Scientist: The target is molybdenum cofactor guanylyltransferase from Betaproteobacteria.

Target sequence: MTEQVAVLLLAGGEGRRMGGQDKGLLPWCGQPLYRHVLARLAPQAGWLAISANRHLDDYAASGHAVFADEAAWQGMGPLAGVATLADKLPEGIDYVQLVPCDAPLLPADLVARQLAILQAERRADACCPYTINGPQPVCALLRRSALARLPDYLASGGRSLRGFLALLDCRIVNFDDTRAFSNLNDPQSLAQLGQ

Starting minibinder: QRSAEEELREFGELVRRAYAYLEELAARLAGEASEEEAEEALEEAVRFFRSQASSEEDAQEIENLVAGRFAFLMLEELRRRR

The predicted pose of the binder on its target:
């Protein structure tokens, strides 16, 4: 268990869906999809929170803190949730692990492998998982101090996680299991991975 | 893996170059250029920096960053001149 790591589950980004469905609340294997992601990450973190802008009561039923975007950051994409969290992190948290709400099979060593890089490379601001399908920015691990750069990035019109990471000293870690990073976006994909 | 780190580093360098260019551009245009002239300058900057991206994904990201950064800088320059 990594007591100095907070997990932020990204459930409410505007870029996820404008069609009215909240992917984190889709049922999978007897529970909403986001619950599976939390269960996967809970052993890997000292604290968990959820960034969501809709269905707040549904996410709060998990018992974890739920944060809607603060007014200063509303409409600015998934990093708005990260910026909102920056001032709310408990004492003793030094790292923030981002995770999407629709990837229930994330590696059990996701945090450990990225944390090892940041602990070995004190100058690095972040670590990003990489698979054969490319970088996985929504699963990046950020040093807490790097969050101080978010306000200027967002004020300057930056929105994407990839763009933010590109401005940081960001290291990569390769994961061989590409399926672990699969986003479950439709019923067929959900049924296949549930097997 | 070296290729993946190199790609991220190269994109970060492109973004930093774009930001430096836009700072000079906004300083030159704010309070002096018409809205049409500023829009034309932005379109030229977008074309220039998009052309340097390694992929269409990065090209779209740099376009968004350039447009947002320019708008921010123009507003900041106008505030300083009041």
């Amino acid at each position: 268990m990594t007591e100095q790591v907070a997990v932020l589950l990204l459930a409410g980004g505007e870029g996820r869906r404008m069609g009215g469905q909240d992917k984190g609340l889709l049922p999978w294997c007897g529970q909403p999809l986001y619950r599976h992601v939390l269960a996967r990450l809970a052993p890997q973190a000292g604290w968990l929170a959820i960034s969501a802008n809709r269905h707040l009561d549904d996410y709060a039923a998990s018992g974890h803190a739920v944060f809607a975007d603060e007014a200063a950051w509303q409409g600015m994409g998934p990093l708005a949730g990260v910026a909102t969290l920056a001032d709310k992190l408990p004492e003793g948290i030094d790292y923030v692990q981002l995770v999407p709400c629709d990837a229930p099979l994330l590696p059990a060593d996701l945090v450990a492998r990225q944390l090892a890089i940041l602990q070995a490379e004190r100058r690095a601001d972040a670590c990003c998982p990489y698979t054969i399908n490319g970088p996985q920015p929504v699963c990046a691990l950020l040093r807490r101090s790097a969050l101080a750069r978010l306000p200027d990035y967002l004020a300057s019109g930056g929105r994407s996680l990839r763009g933010f990471l590109a401005l940081l000293d960001c290291r990569i870690v390769n994961f061989d299991d590409t399926r672990a990073f699969s986003n479950l976006n439709d019923p067929q994909s959900l049924a296949q991975l549930g097997q | 893996q070296r290729s993946a780190e190199e790609e991220l580093r190269e994109f970060g360098e492109l973004v930093r170059r774009a930001y430096a260019y836009l700072e000079e551009l906004a300083a030159r245009l704010a309070g002096e250029a018409s809205e049409e002239e500023a829009e034309e300058a932005l379109e030229e900057a977008v074309r220039f920096f998009r052309s340097q991206a390694s992929s269409e994904e990065d090209a779209q990201e740099i376009e968004n960053l350039v447009a947002g950064r320019f708008a921010f800088l123009m507003l900041e320059e106008l505030r300083r001149r009041r």

All structures and binding outcomes here are computed, not measured.

What does A4P do in the binder's first helix?

Colleague: It is predicted to be tolerated, with no real gain. The starting design has no reliable placement on the target, whereas Pro4 in the variant rests against target Tyr130 and Ile172. Those contacts bring no advantage, so the starting design remains the current lead.

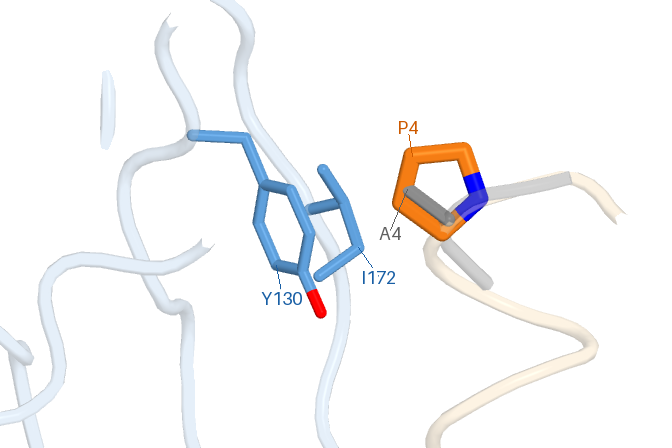
A4P beside target Tyr130 and Ile172, with the old side chain gray, the new one orange and target residues blue. Each close-up shows one of several predicted models, with close polar atoms joined by dashes; the text goes by what most predictions agree on, which may be fewer bonds.

Scientist: What about D58T, in helix 3?

Colleague: It performs about the same in silico and is not kept. Threonine gives up aspartate's negative charge but hydrogen-bonds to target Arg162, so a neutral polar group seems acceptable here.

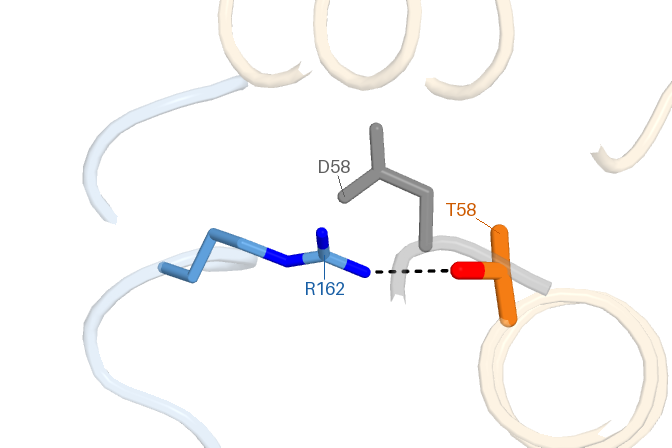
D58T with target Arg162.

Scientist: And F72D, further along that helix?

Colleague: That variant is less likely to bind, by the model. Neither design docks convincingly, so contacts cannot explain it. Replacing an aromatic ring with a small, charged residue that forms helices poorly may unsettle the binder.

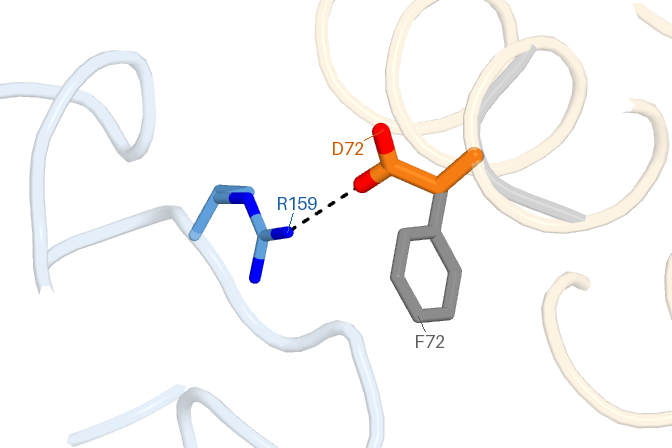
F72D near target Arg159, with the old binder laid onto the new pose.

Scientist: How does G68A fare, also in helix 3?

Colleague: It comes out level in silico. Alanine generally suits a helix better than glycine, but the binder's placement stays uncertain and Gly68 remains.

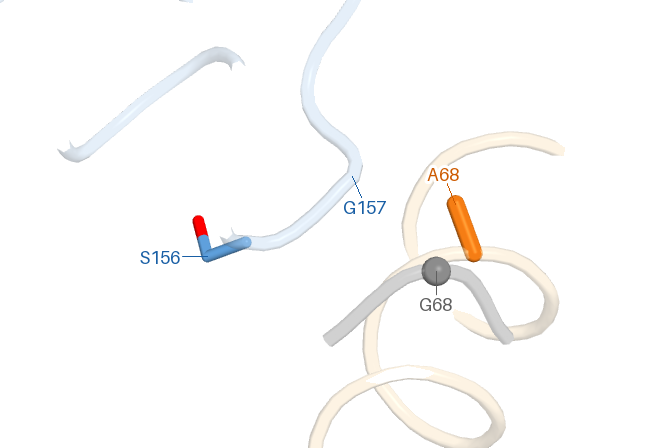
G68A with target Ser156 and Gly157.

Scientist: Back at position 58, what does D58K do?

Colleague: It is predicted to be damaging. Since neutral threonine is tolerated, the trouble may be the added positive charge, perhaps repelled by target Arg162. Without a dependable pose, that is only an inference.

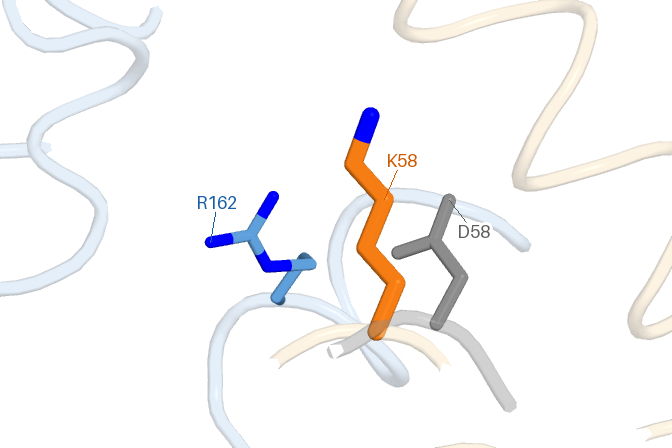
D58K with target Arg162.

Scientist: What happens with E5V in helix 1?

Colleague: The design is about as likely to bind as before, by the model. Exchanging an acid for a small hydrophobic side chain leaves the docking unresolved, and Glu5 stays.

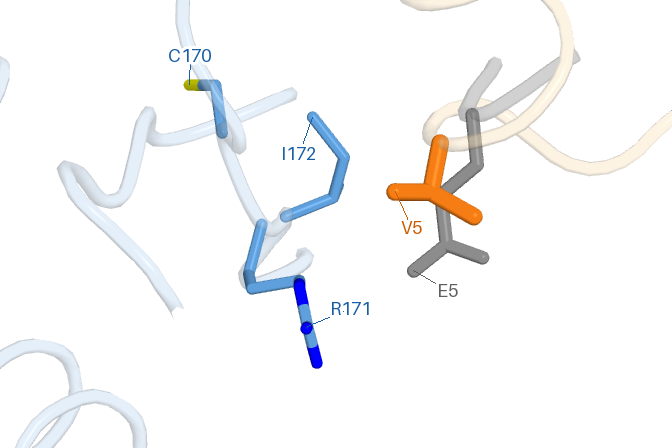
E5V with target Cys170, Arg171 and Ile172.

Scientist: And L8M, a turn along?

Colleague: It is predicted to be tolerated, but is not adopted. Methionine is hydrophobic like leucine and more flexible, and neither gives a trustworthy interface.

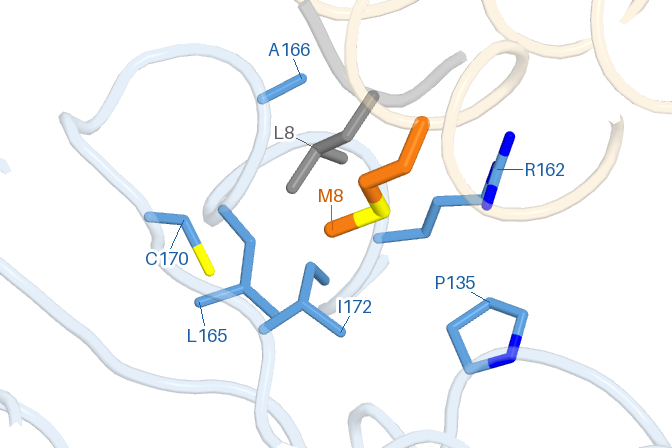
L8M among target residues including Arg162, Leu165, Ala166 and Cys170.

Scientist: What comes of E5Y/G68D/R69T?

Colleague: The combination underperforms in silico. It puts an aromatic ring on helix 1, while helix 3 gains an acid and loses a positive charge. With no clear pose, and none of these substitutions tried alone, the cause stays open.

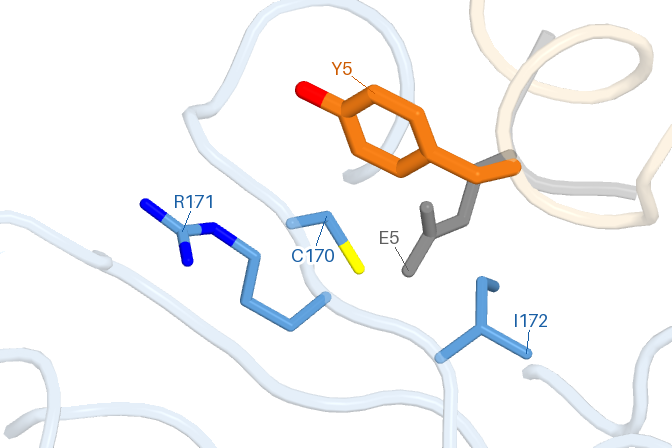
E5Y with target Cys170, Arg171 and Ile172.

Scientist: And L8K/R16E/N64Q?

Colleague: By the model, this design is less likely to bind. Helix 1 trades a hydrophobic residue for a charged one and undergoes a charge reversal, while an amide in helix 3 lengthens. No reliable contacts show which matters, and the starting design is still the current lead.

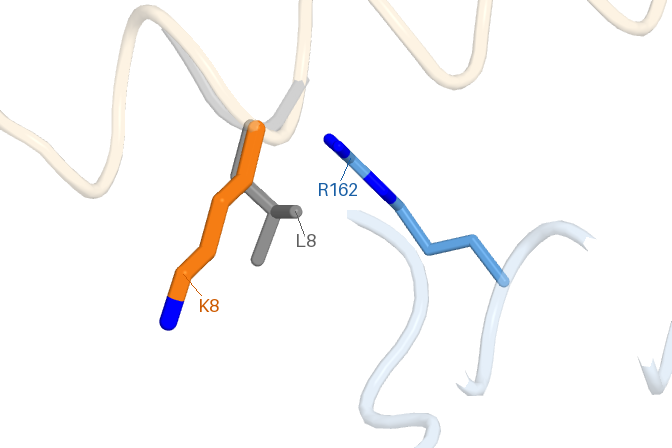
L8K near target Arg162, with the old binder laid onto the new pose.

Scientist: What does L8I do at that helix 1 position?

Colleague: It makes no appreciable difference in silico, and the placement remains unsettled. Leu8 stays. That isoleucine and methionine are both tolerated suggests some freedom of shape among hydrophobic side chains here.

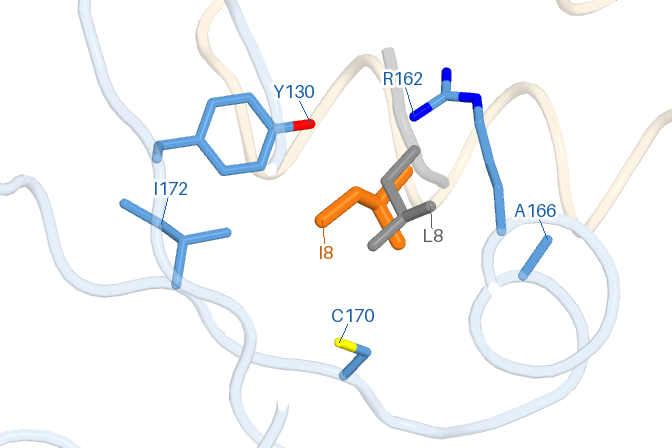
L8I with target Tyr130, Arg162, Ala166, Cys170 and Ile172.

Scientist: How about F11L, in the same helix?

Colleague: It outperforms the starting design in silico and becomes the current lead. The binder now has a defined placement, with Leu11 against target Ala166. Leucine keeps the hydrophobic character with less bulk, which may let the helix settle closer to the target's helix.

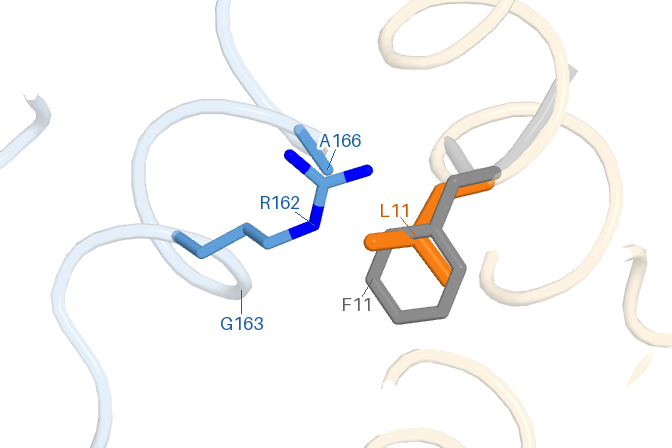
F11L with target Arg162, Gly163 and Ala166.

Scientist: With Leu11 in place, what does N64K do in helix 3?

Colleague: Its predicted effect is neutral, so it is left behind. Asn64 only grazes target Gly157, and Lys64 finds no lasting partner, suggesting a peripheral position. Binder Leu11 picks up contact with target Arg162, without net benefit.

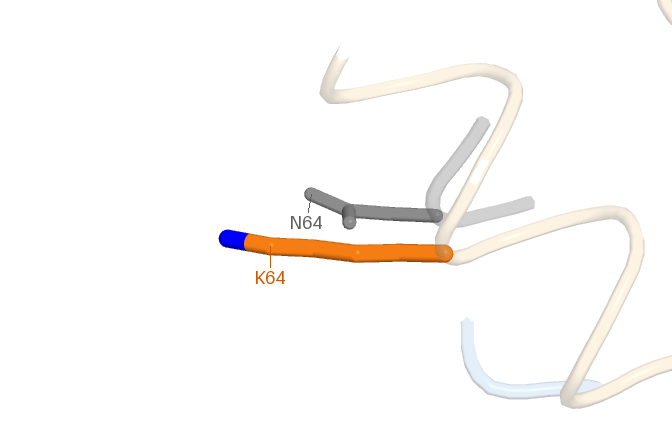
N64K, with no target residue close enough to draw.

Scientist: And the round with E61T/N64K/L65V, all in helix 3?

Colleague: That set is predicted to be damaging and is dropped. Binder Glu61 hydrogen-bonds to target Ser160 and the backbone of Gly163, which it also lies against, whereas Thr61 leans on target Arg162. Leu65 touches target Tyr153, but the shorter Val65 holds no steady contact, and position 64 loses its glancing one. Binder Arg69 also loses its backbone hydrogen bond with target Ser156.

New packing of binder Leu11 on target Arg162, and binder Glu57 on target Pro135, apparently cannot compensate. Helix 3 seems to loosen, though no single substitution can be blamed.

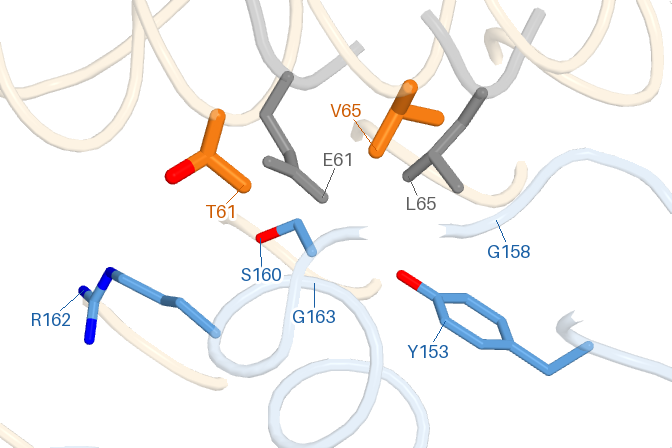
E61T/L65V with target Tyr153, Gly158, Ser160, Arg162 and Gly163.

Scientist: What does V15I do in helix 1?

Colleague: It makes the design far more likely to bind, by the model, and joins F11L in the current lead. Both Val15 and Ile15 sit against target Leu167, but the surroundings change. Binder Glu7 gains a salt bridge to target Arg162, Leu11 packs against that same arginine, and binder Arg16 reaches target Leu167. Binder Glu61 gives up its packing on target Gly163. Isoleucine's extra carbon may fill the space beside Leu167 better and so seat the whole helix.

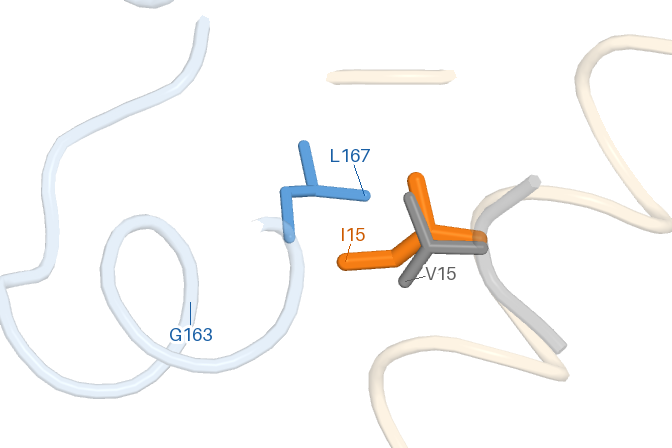
V15I with target Gly163 and Leu167.

Scientist: And Y19F, one turn further?

Colleague: It is predicted to be advantageous and is carried forward. Tyr19 and Phe19 both merely brush target Ser156, so the contacts do not explain the gain. Possibly the hydroxyl is poorly accommodated there.

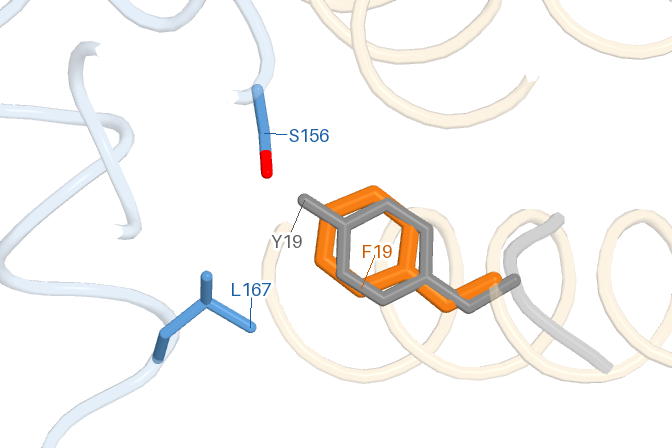
Y19F with target Ser156 and Leu167.

Scientist: How does L65I fare in helix 3?

Colleague: It underperforms the current lead in silico, so Leu65 stays. Leucine nestles against target Tyr153, Ser156 and Gly158, while isoleucine loses Ser156. Branching next to the backbone may fit this spot poorly, which would also agree with valine's lost contact in the earlier combination.

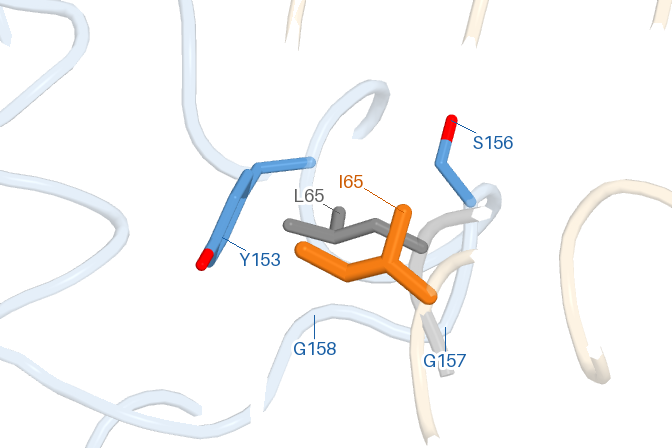
L65I with target Tyr153, Ser156, Gly157 and Gly158.

Scientist: What about A4P/E61T/F72L, spanning helices 1 and 3?

Colleague: Together they outperform the current lead in silico, and all are kept. Ala4 touches target Tyr130, Pro135 and Ile172, while Pro4 retains only Tyr130. Glu61 hydrogen-bonds to target Tyr153, Ser160 and the backbones of Arg159 and Ser160, and lies along the loop from Gly158 to Ser160. Thr61 keeps just a hydrogen bond to Ser160. Phe72 has no stable target contact, but Leu72 meets target Ala155.

That hydrophobic contact may help, yet the losses elsewhere leave the gain hard to explain. A4P alone is neutral in the starting design, and neither of the others is tried alone, so the credit belongs to the set.

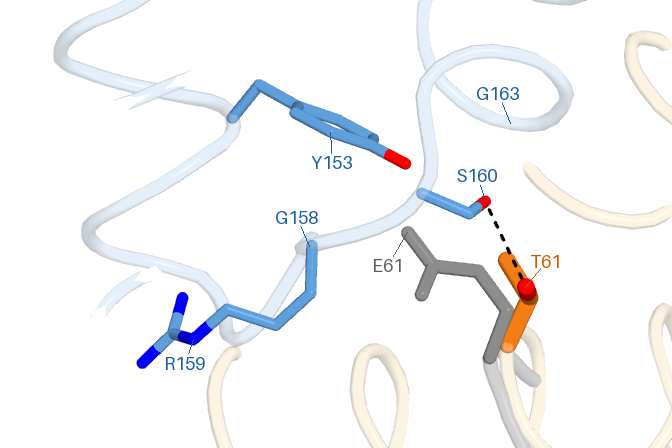
E61T with target Tyr153, Gly158, Arg159, Ser160 and Gly163.

Scientist: Which design is best overall?

Colleague: The one carrying A4P/F11L/V15I/Y19F/E61T/F72L. By the model, it is far more likely to bind than the starting design, and its interface is predicted with confidence.

Final sequence: QRSPEEELRELGELIRRAFAYLEELAARLAGEASEEEAEEALEEAVRFFRSQASSEEDAQTIENLVAGRFALLMLEELRRRR

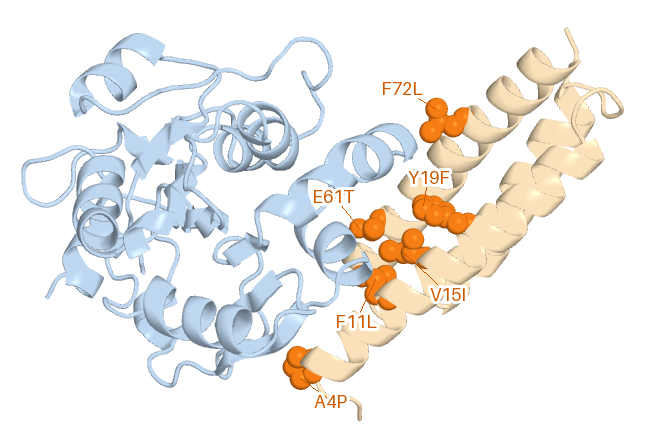
The final complex, with the target pale blue, the binder pale orange and side chains that differ from the start as orange spheres.

Scientist: What does this target want from a binder?

Colleague: The predictions favor a stripe of medium-sized aliphatic side chains on helix 1. Leu8 lies against target Leu165, Ala166 and Cys170, Leu11 against target Arg162 and Ala166, and Ile15 against target Leu167. The clearest preferences are leucine over phenylalanine at 11 and, above all, isoleucine over valine at 15. Binder Arg16 packs against Leu167 and hydrogen-bonds to its backbone, while Pro4 and Glu5 cover target Tyr130 and Ile172, respectively. Phenylalanine is preferred to tyrosine at 19.

On helix 3, they favor mixed chemistry. Asp58 forms a salt bridge with target Arg162, Thr61 hydrogen-bonds to target Ser160, and Arg69 hydrogen-bonds to target Ser156, including backbone to backbone. Leu65 and Leu72 supply hydrophobic packing, on target Tyr153 and Ala155, respectively.

The predictions argue against lysine at 58, aspartate at 72 and isoleucine at 65. Valine at 65, lysine at 8 and replacing Arg16 or Arg69 also deserve caution, though that evidence comes only from combined substitutions.